An arginine on a helix of a bacterial ComF family protein is the landmark of this site: the nanobody studied here surrounds it with hydrogen-bonding side chains. Beside it lies a largely nonpolar patch of leucine, alanine, proline and phenylalanine.

Target sequence: MPVFDRTFAGFIYSQPTQGLIQRFKFHGDLAAGRLLSTRLAEELQHSIREWPECMLPVPLHWLRQWRRGFNQAELIARDVAHALALEYQNVLKRTRATQSQSELPARQRAGNVRGAFSLRSVDQLPSHVALVDDVMTTGTTLNECARVLKNSGVERVDVWVVARA

Starting nanobody: QVQLQESGGGLVQPGGSLRLSCAASGLTSDYYLRSWYRQAPGKERELVATTYGSSGLTQYADSVKGRFTISRDNAKNTVSLQMNSLKPEDTAVYYCNLIALESGSLNEYWGQGTQVTVSS

Predicted complex (target, then binder):
Amino acid sequence: MPVFDRTFAGFIYSQPTQGLIQRFKFHGDLAAGRLLSTRLAEELQHSIREWPECMLPVPLHWLRQWRRGFNQAELIARDVAHALALEYQNVLKRTRATQSQSELPARQRAGNVRGAFSLRSVDQLPSHVALVDDVMTTGTTLNECARVLKNSGVERVDVWVVARA
Amino acid sequence: QVQLQESGGGLVQPGGSLRLSCAASGLTSDYYLRSWYRQAPGKERELVATTYGSSGLTQYADSVKGRFTISRDNAKNTVSLQMNSLKPEDTAVYYCNLIALESGSLNEYWGQGTQVTVSS
Repeated sequence: MPVFDRTFAGFIYSQPTQGLIQRFKFHGDLAAGRLLSTRLAEELQHSIREWPECMLPVPLHWLRQWRRGFNQAELIARDVAHALALEYQNVLKRTRATQSQSELPARQRAGNVRGAFSLRSVDQLPSHVALVDDVMTTGTTLNECARVLKNSGVERVDVWVVARA
Repeated sequence: QVQLQESGGGLVQPGGSLRLSCAASGLTSDYYLRSWYRQAPGKERELVATTYGSSGLTQYADSVKGRFTISRDNAKNTVSLQMNSLKPEDTAVYYCNLIALESGSLNEYWGQGTQVTVSS
């Protein structure tokens, strides 16, 4: 049972959205990222009644970010925050490299991410935040991030993704 | 309904230049990507260049960076691909592609293709 509260998605994970996410994530196609983020922002504007105080992109491990050169969740968060006049903060970090979630059967994914996230030193987090990521499949990564946030005293954690399976 | 028409392909010598054009009709969305793909014989289709219609963001395949330039003429709903310093390995059918956000959905459209041949 996930500990995050509400999930909002711009798309169902299917073509052509799947291909655009791959272009953005693996080939640095910023134009694709902008289109995806625009749709997510539009969906949020129509669907949300209770707005979070800030957005928190799901981090990559530092080695993967070094190899890829960017975090796609952060770029989505930046574009959405600009479109909606919200702020985002990089308060989560990924402290343990884990196997790619796409490489594991769904039943094994929850154990793979346990203990993989922590908070950077911050004075205080708001009571309502939104996690931002590109794709939610099982929600295992997002649930671990939400657990870390709620253990620190955050009351409500929503999930904002470009696509969900 | 969106329709795409490519033009400008042809035969050119190595080191030469060509300019491809793609006109779009029926496009009503402000949110779309315009892209060029190419497919050489026996090869998989590959993305060459893309632009985001409202912001001018562009991306290029590594194999064409510095040689190819994608540009837009919004008044004519046309995108162009200026191809300089052409090499035999640029020989392919070039396809115009558009992905648009229409009524909450992404829709993808393709042109018919135009042949580019680089040969001495």

All structures and binding effects here are computer predictions, not measurements. Numbering is sequential along each chain, with no antibody scheme. The arginine is target R23, which hydrogen-bonds to binder Y37 and T50 and rests against binder L47. Mutations are always in the binder, and each mutant is built from and compared with the incumbent, the best design so far.

## Mutant 1: Q59H and I99L

In CDR2, Q59 hydrogen-bonds to the backbone of target G28 and touches D29. In CDR3, I99 lies against target P16 and L20. With these mutations, predicted binding improves, and the mutant becomes the incumbent.

H59 trades the hydrogen bond for contact with target H27 while keeping D29, and L99 keeps the old partners. The histidine ring may fit this edge better, though the pair cannot establish that.

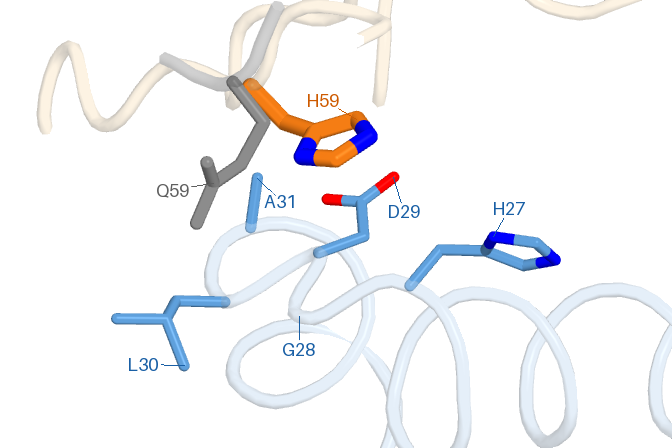
Q59H near target H27, G28 and D29, with the old side chain gray, the new one orange and target residues blue. Only one of the repeated predictions is pictured each time, with dashes for its possible hydrogen bonds; the text counts only contacts that most of the models share.

## Mutant 2: L99I and S105I

L99 touches target P16 and L20, while S105, also in CDR3, has no stable partner. This mutant is predicted to outperform the incumbent and replaces it.

The restored I99 touches only L20 here, although later models also show P16, and I105 makes no lasting contact. The contacts do not explain the gain. Q59H and S105I carry forward.

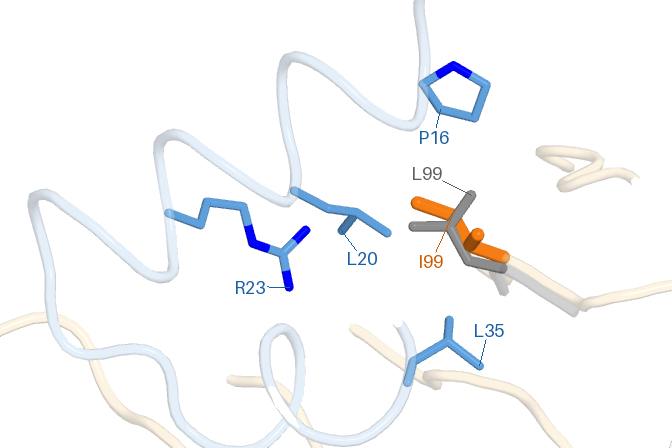
L99I beside target P16, L20, R23 and L35.

## Mutant 3: L33A and L106I

L33 in CDR1 nestles among target L20, A31, A32 and L35, and L106 in CDR3 covers target F11, P16, T17 and L35. After both changes, affinity will probably fall sharply.

No reliable binding arrangement emerges. Alanine could leave a cavity and isoleucine could fit poorly, but their effects are entangled.

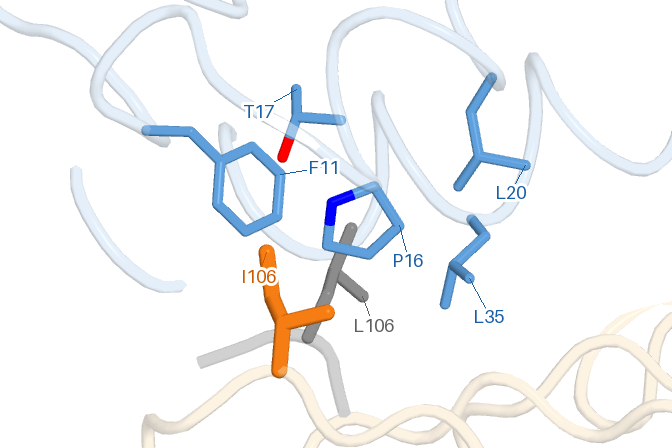
L106I laid onto the earlier design's pose, near target F11, P16, T17 and L35.

## Mutant 4: L33W and L57I

L33 occupies the nonpolar patch around target L20 and L35, and L57 in CDR2 leans on target A31 and R34. In the prediction, these mutations hurt binding badly.

The complex cannot be modelled with confidence. Tryptophan may be too bulky for the space, although L57I could also be responsible.

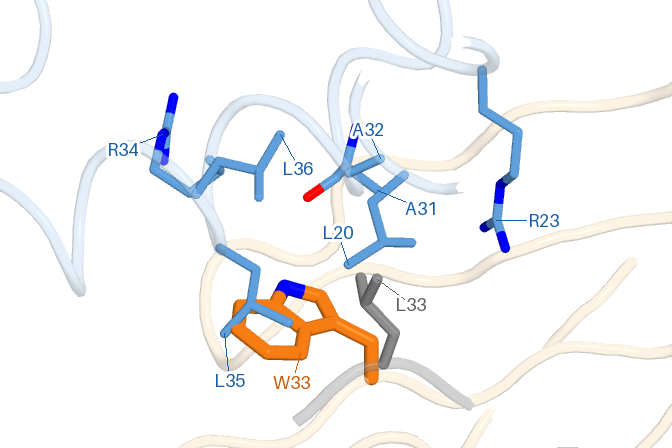
L33W laid onto the earlier design's pose, among target L20, A31, A32 and L35.

## Mutant 5: H59Q and L106I

H59 meets target H27 and D29, and L106 spans target F11, P16, T17 and L35. With both replaced, the binder is expected to bind far less tightly.

Again its placement is uncertain. Two separate parts of the interface change together, so neither can be singled out.

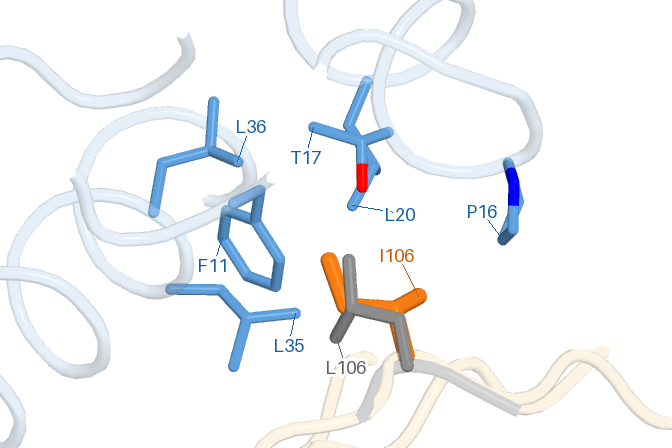
L106I near target F11, P16, T17, L20 and L35.

## Mutant 6: Y52F and H59Q

Y52 in CDR2 lies across target A31, R34 and L35 and hydrogen-bonds to T38. H59 touches target H27 and D29. Predicted binding suffers greatly.

F52 preserves the ring's packing but, lacking a hydroxyl, loses the bond to T38. Q59 regains the G28 backbone bond and keeps D29, but gives up H27. Either loss might account for the drop.

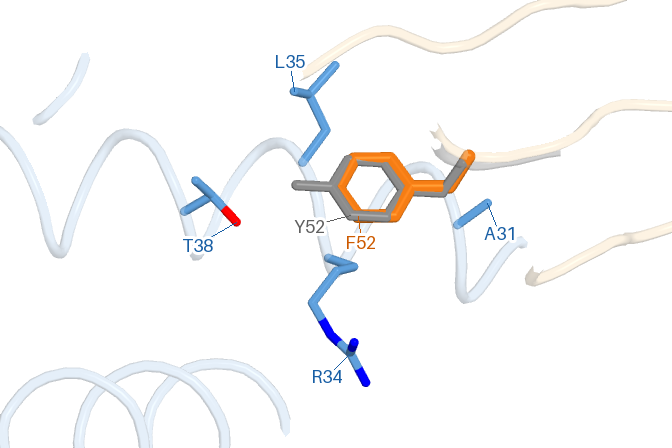
Y52F beside target A31, R34, L35 and T38.

## Mutant 7: Y31V and T50V

Y31 in CDR1 rests on target T38, and T50 in CDR2 hydrogen-bonds to target R23. The mutant is predicted to underperform the incumbent by a wide margin.

It finds no convincing position on the target. Valine resembles threonine in shape but cannot accept a hydrogen bond from arginine, a plausible cost that cannot be separated from Y31V.

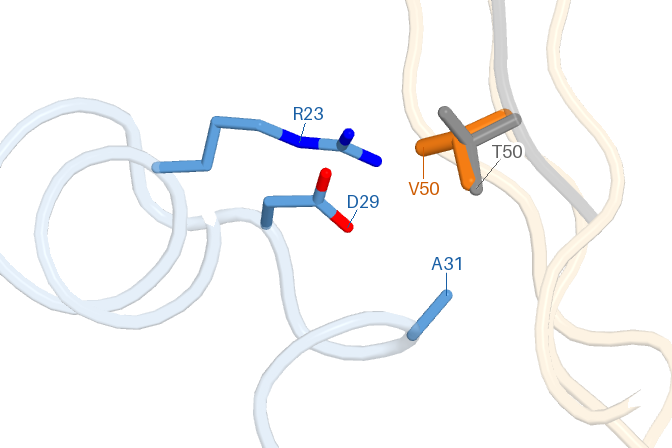
T50V laid onto the earlier design's pose, near target R23, D29 and A31.

## Mutant 8: Y31N and Y32K

Y31 touches target T38, while its CDR1 neighbour Y32 only grazes target L35. With this pair, affinity will probably stay about the same, and the incumbent remains.

N31 hydrogen-bonds to target E42, K32 has no regular partner, and binder L101 picks up target L35. Neither tyrosine seems essential, perhaps because the new contacts offset those lost.

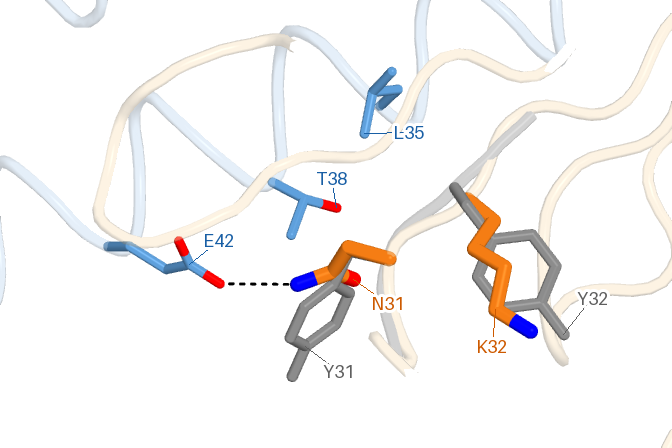
Y31N and Y32K near target L35, T38 and E42.

## Mutant 9: H59Q

Here only H59, the partner of target H27 and D29, changes. The reversion hurts predicted binding severely.

Q59 holds D29 alone, which suggests that the ring's contact with H27 is valuable. H59Q could therefore explain the drop in mutant 6, leaving the worth of the Y52 hydroxyl unsettled.

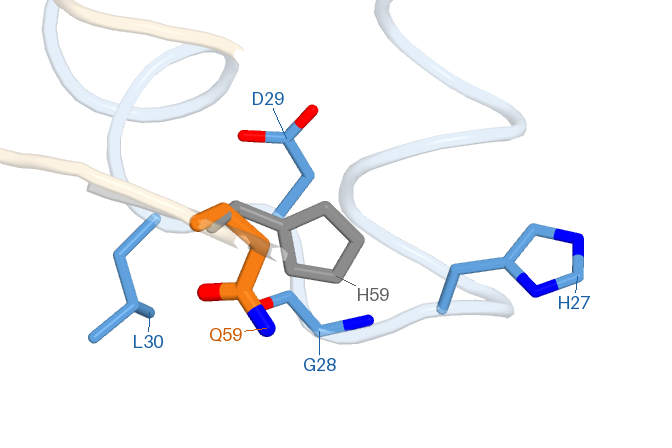
H59Q beside target H27, G28, D29 and L30.

## Mutant 10: L106I

L106 reaches target F11, P16, T17 and L35. With isoleucine as the sole change, the binder is expected to bind less tightly.

I106 retains F11 and P16 but loses T17 and L35. Binder L33 also slips off target L20, while binder L57 gains target L30. Isoleucine branches closer to the backbone than leucine, so shape probably matters here as well as hydrophobicity. This may have contributed to the larger drops in mutants 3 and 5.

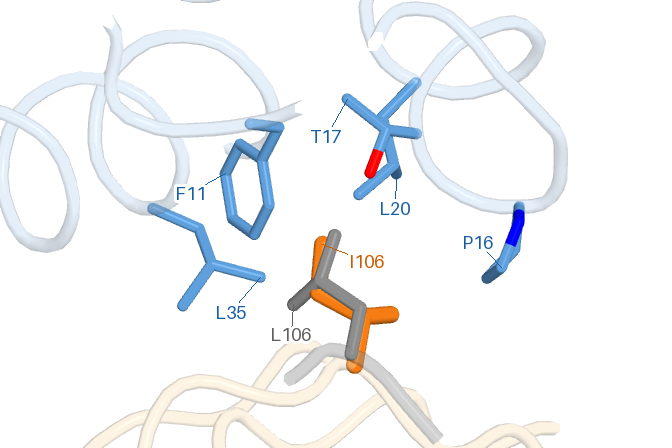
L106I beside target F11, P16, T17 and L35.

## Mutant 11: G53S

G53 in CDR2 has no consistent contact with the target. With serine there, modelled binding improves, and this mutant becomes the incumbent.

S53 makes no stable contact either, but binder L57 now reaches target L30. Serine is less flexible than glycine and may steady the loop. The L30 contact also appears in mutant 10, so it is no guarantee of a gain.

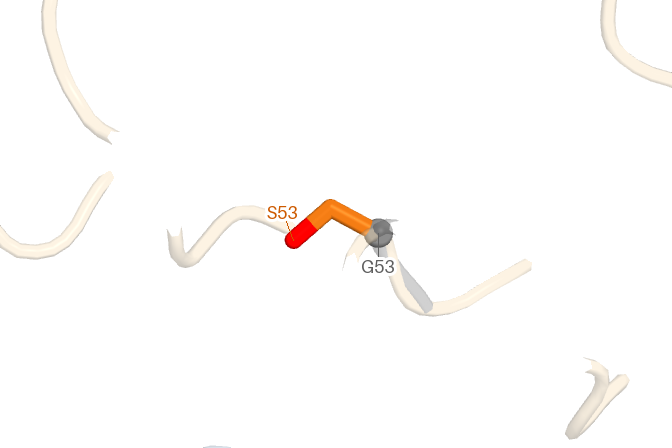
G53S, with no target residue close enough to be drawn.

## Mutant 12: H59Q

The reversion is now made alongside S53, with H59 still touching target H27 and D29. The mutant is predicted to underperform the incumbent, clearly though less severely than in mutant 9.

Q59 again keeps only D29. A penalty in both backgrounds strengthens the case for histidine.

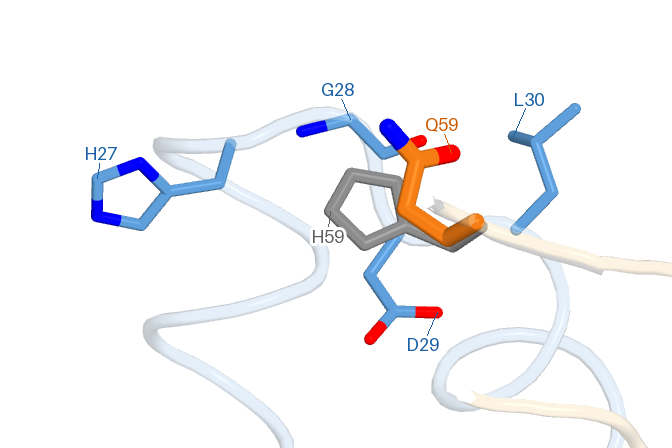
H59Q near target H27, G28, D29 and L30.

## Mutant 13: E108T

In the incumbent, E108 of CDR3 sits against target P16. With threonine, affinity will probably stay roughly where it is, so E108 is kept.

T108 just brushes P16, and binder I99 loses its own contact with that proline. These contacts, and the glutamate's charge, appear to contribute little.

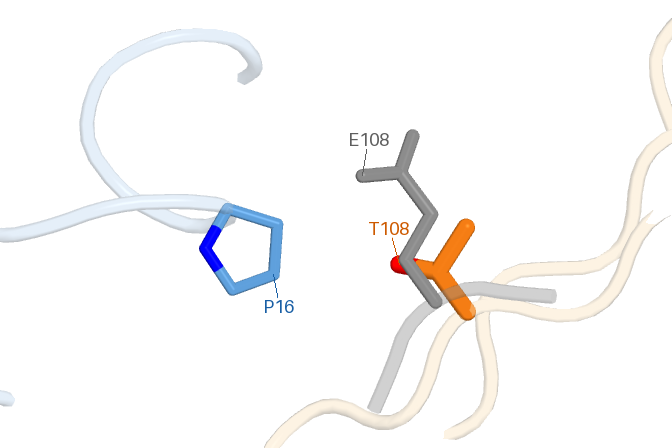
E108T beside target P16.

## Mutant 14: L106E

L106 covers the mostly nonpolar surface of target F11, P16, T17 and L35. Glutamate here greatly hurts computed binding.

No dependable model of the complex results. Burying a carboxylate strips away its water, and this patch probably offers little in return, even with target R39 nearby.

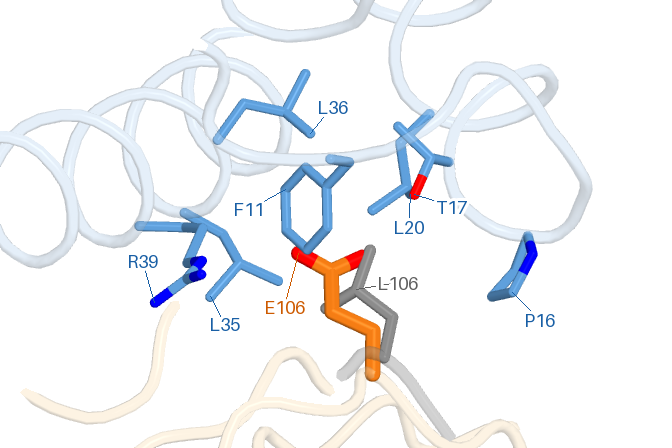
L106E laid onto the earlier design's pose, near target F11, P16, L35 and R39.

## Mutant 15: Y32E and I99V

Y32 skims target L35, and I99 presses on target P16 and L20. With these mutations, the binder is expected to bind less tightly.

E32 has no lasting contact, and V99 only brushes target L20 and L35. Binder S35 gains a hydrogen bond to target R23 and binder L101 gains target L35, but H59 loses target H27. Valine may be too short to fill the space, though the added negative charge could also matter.

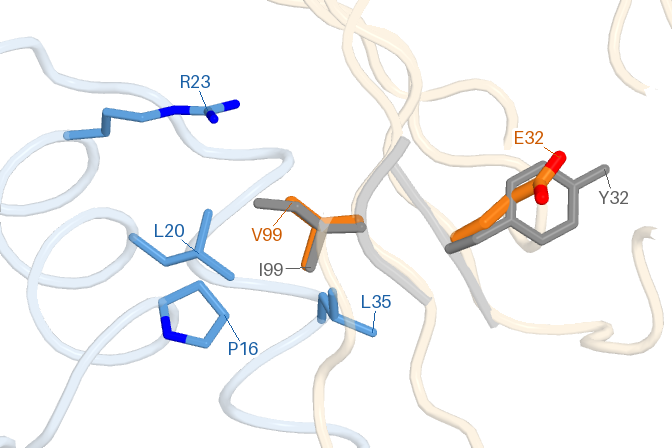
I99V and Y32E, with target P16, L20, R23 and L35.

## Mutant 16: T51K and I99R

T51 in CDR2 makes marginal contact with target A31, and I99 sits on target P16 and L20. Predicted binding suffers heavily.

The binder cannot be placed reliably. Arginine would bring a long, charged side chain onto nonpolar surface near the like-charged target R23, but T51K may share the blame.

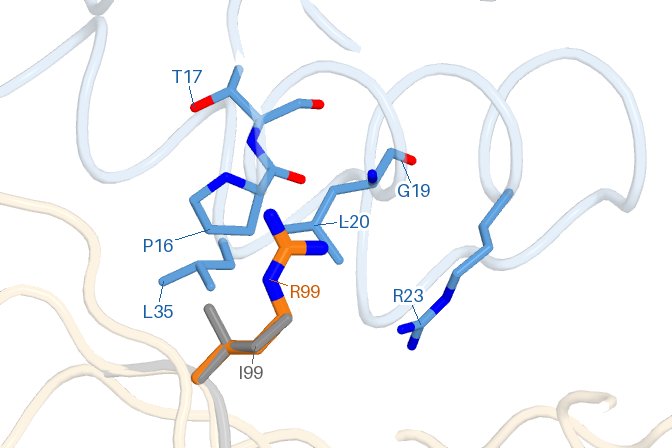
I99R laid onto the earlier design's pose, near target P16, L20 and R23.

## What the target wants

The best design overall is mutant 11, carrying G53S, Q59H and S105I. It is predicted to bind far better than the start, and its interface is modelled with confidence.

Final nanobody: QVQLQESGGGLVQPGGSLRLSCAASGLTSDYYLRSWYRQAPGKERELVATTYSSSGLTHYADSVKGRFTISRDNAKNTVSLQMNSLKPEDTAVYYCNLIALESGILNEYWGQGTQVTVSS

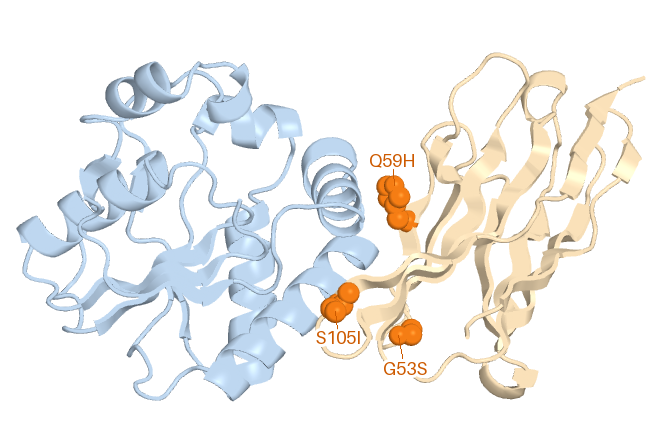
The final complex, with the target pale blue, the binder pale orange and side chains that differ from the start as orange spheres.

The predictions favor well-fitted aliphatic side chains over the target's nonpolar patch: leucine at binder position 106, leucine at 33, and isoleucine or possibly leucine at 99. Binder L101 extends this cover to target F11 and R39. Position 106 has the firmest evidence, since 33 and 99 change only in pairs.

At the polar edge, they favor histidine at 59, against target H27 and D29. The best design also keeps Y37 and T50 as hydrogen-bond partners of target R23, with Y52 and L57 over target A31 and R34, although none is tested alone. Serine at 53 is favored without any stable target contact, and I105 arrives as part of a favorable pair. Positions 31, 32 and 108 appear to tolerate some polar replacements.

The predictions argue against glutamine at 59 and against isoleucine or glutamate at 106. Less certainly, they discourage large size changes at 33, a shorter or charged side chain at 99, and removing the hydroxyl at 50.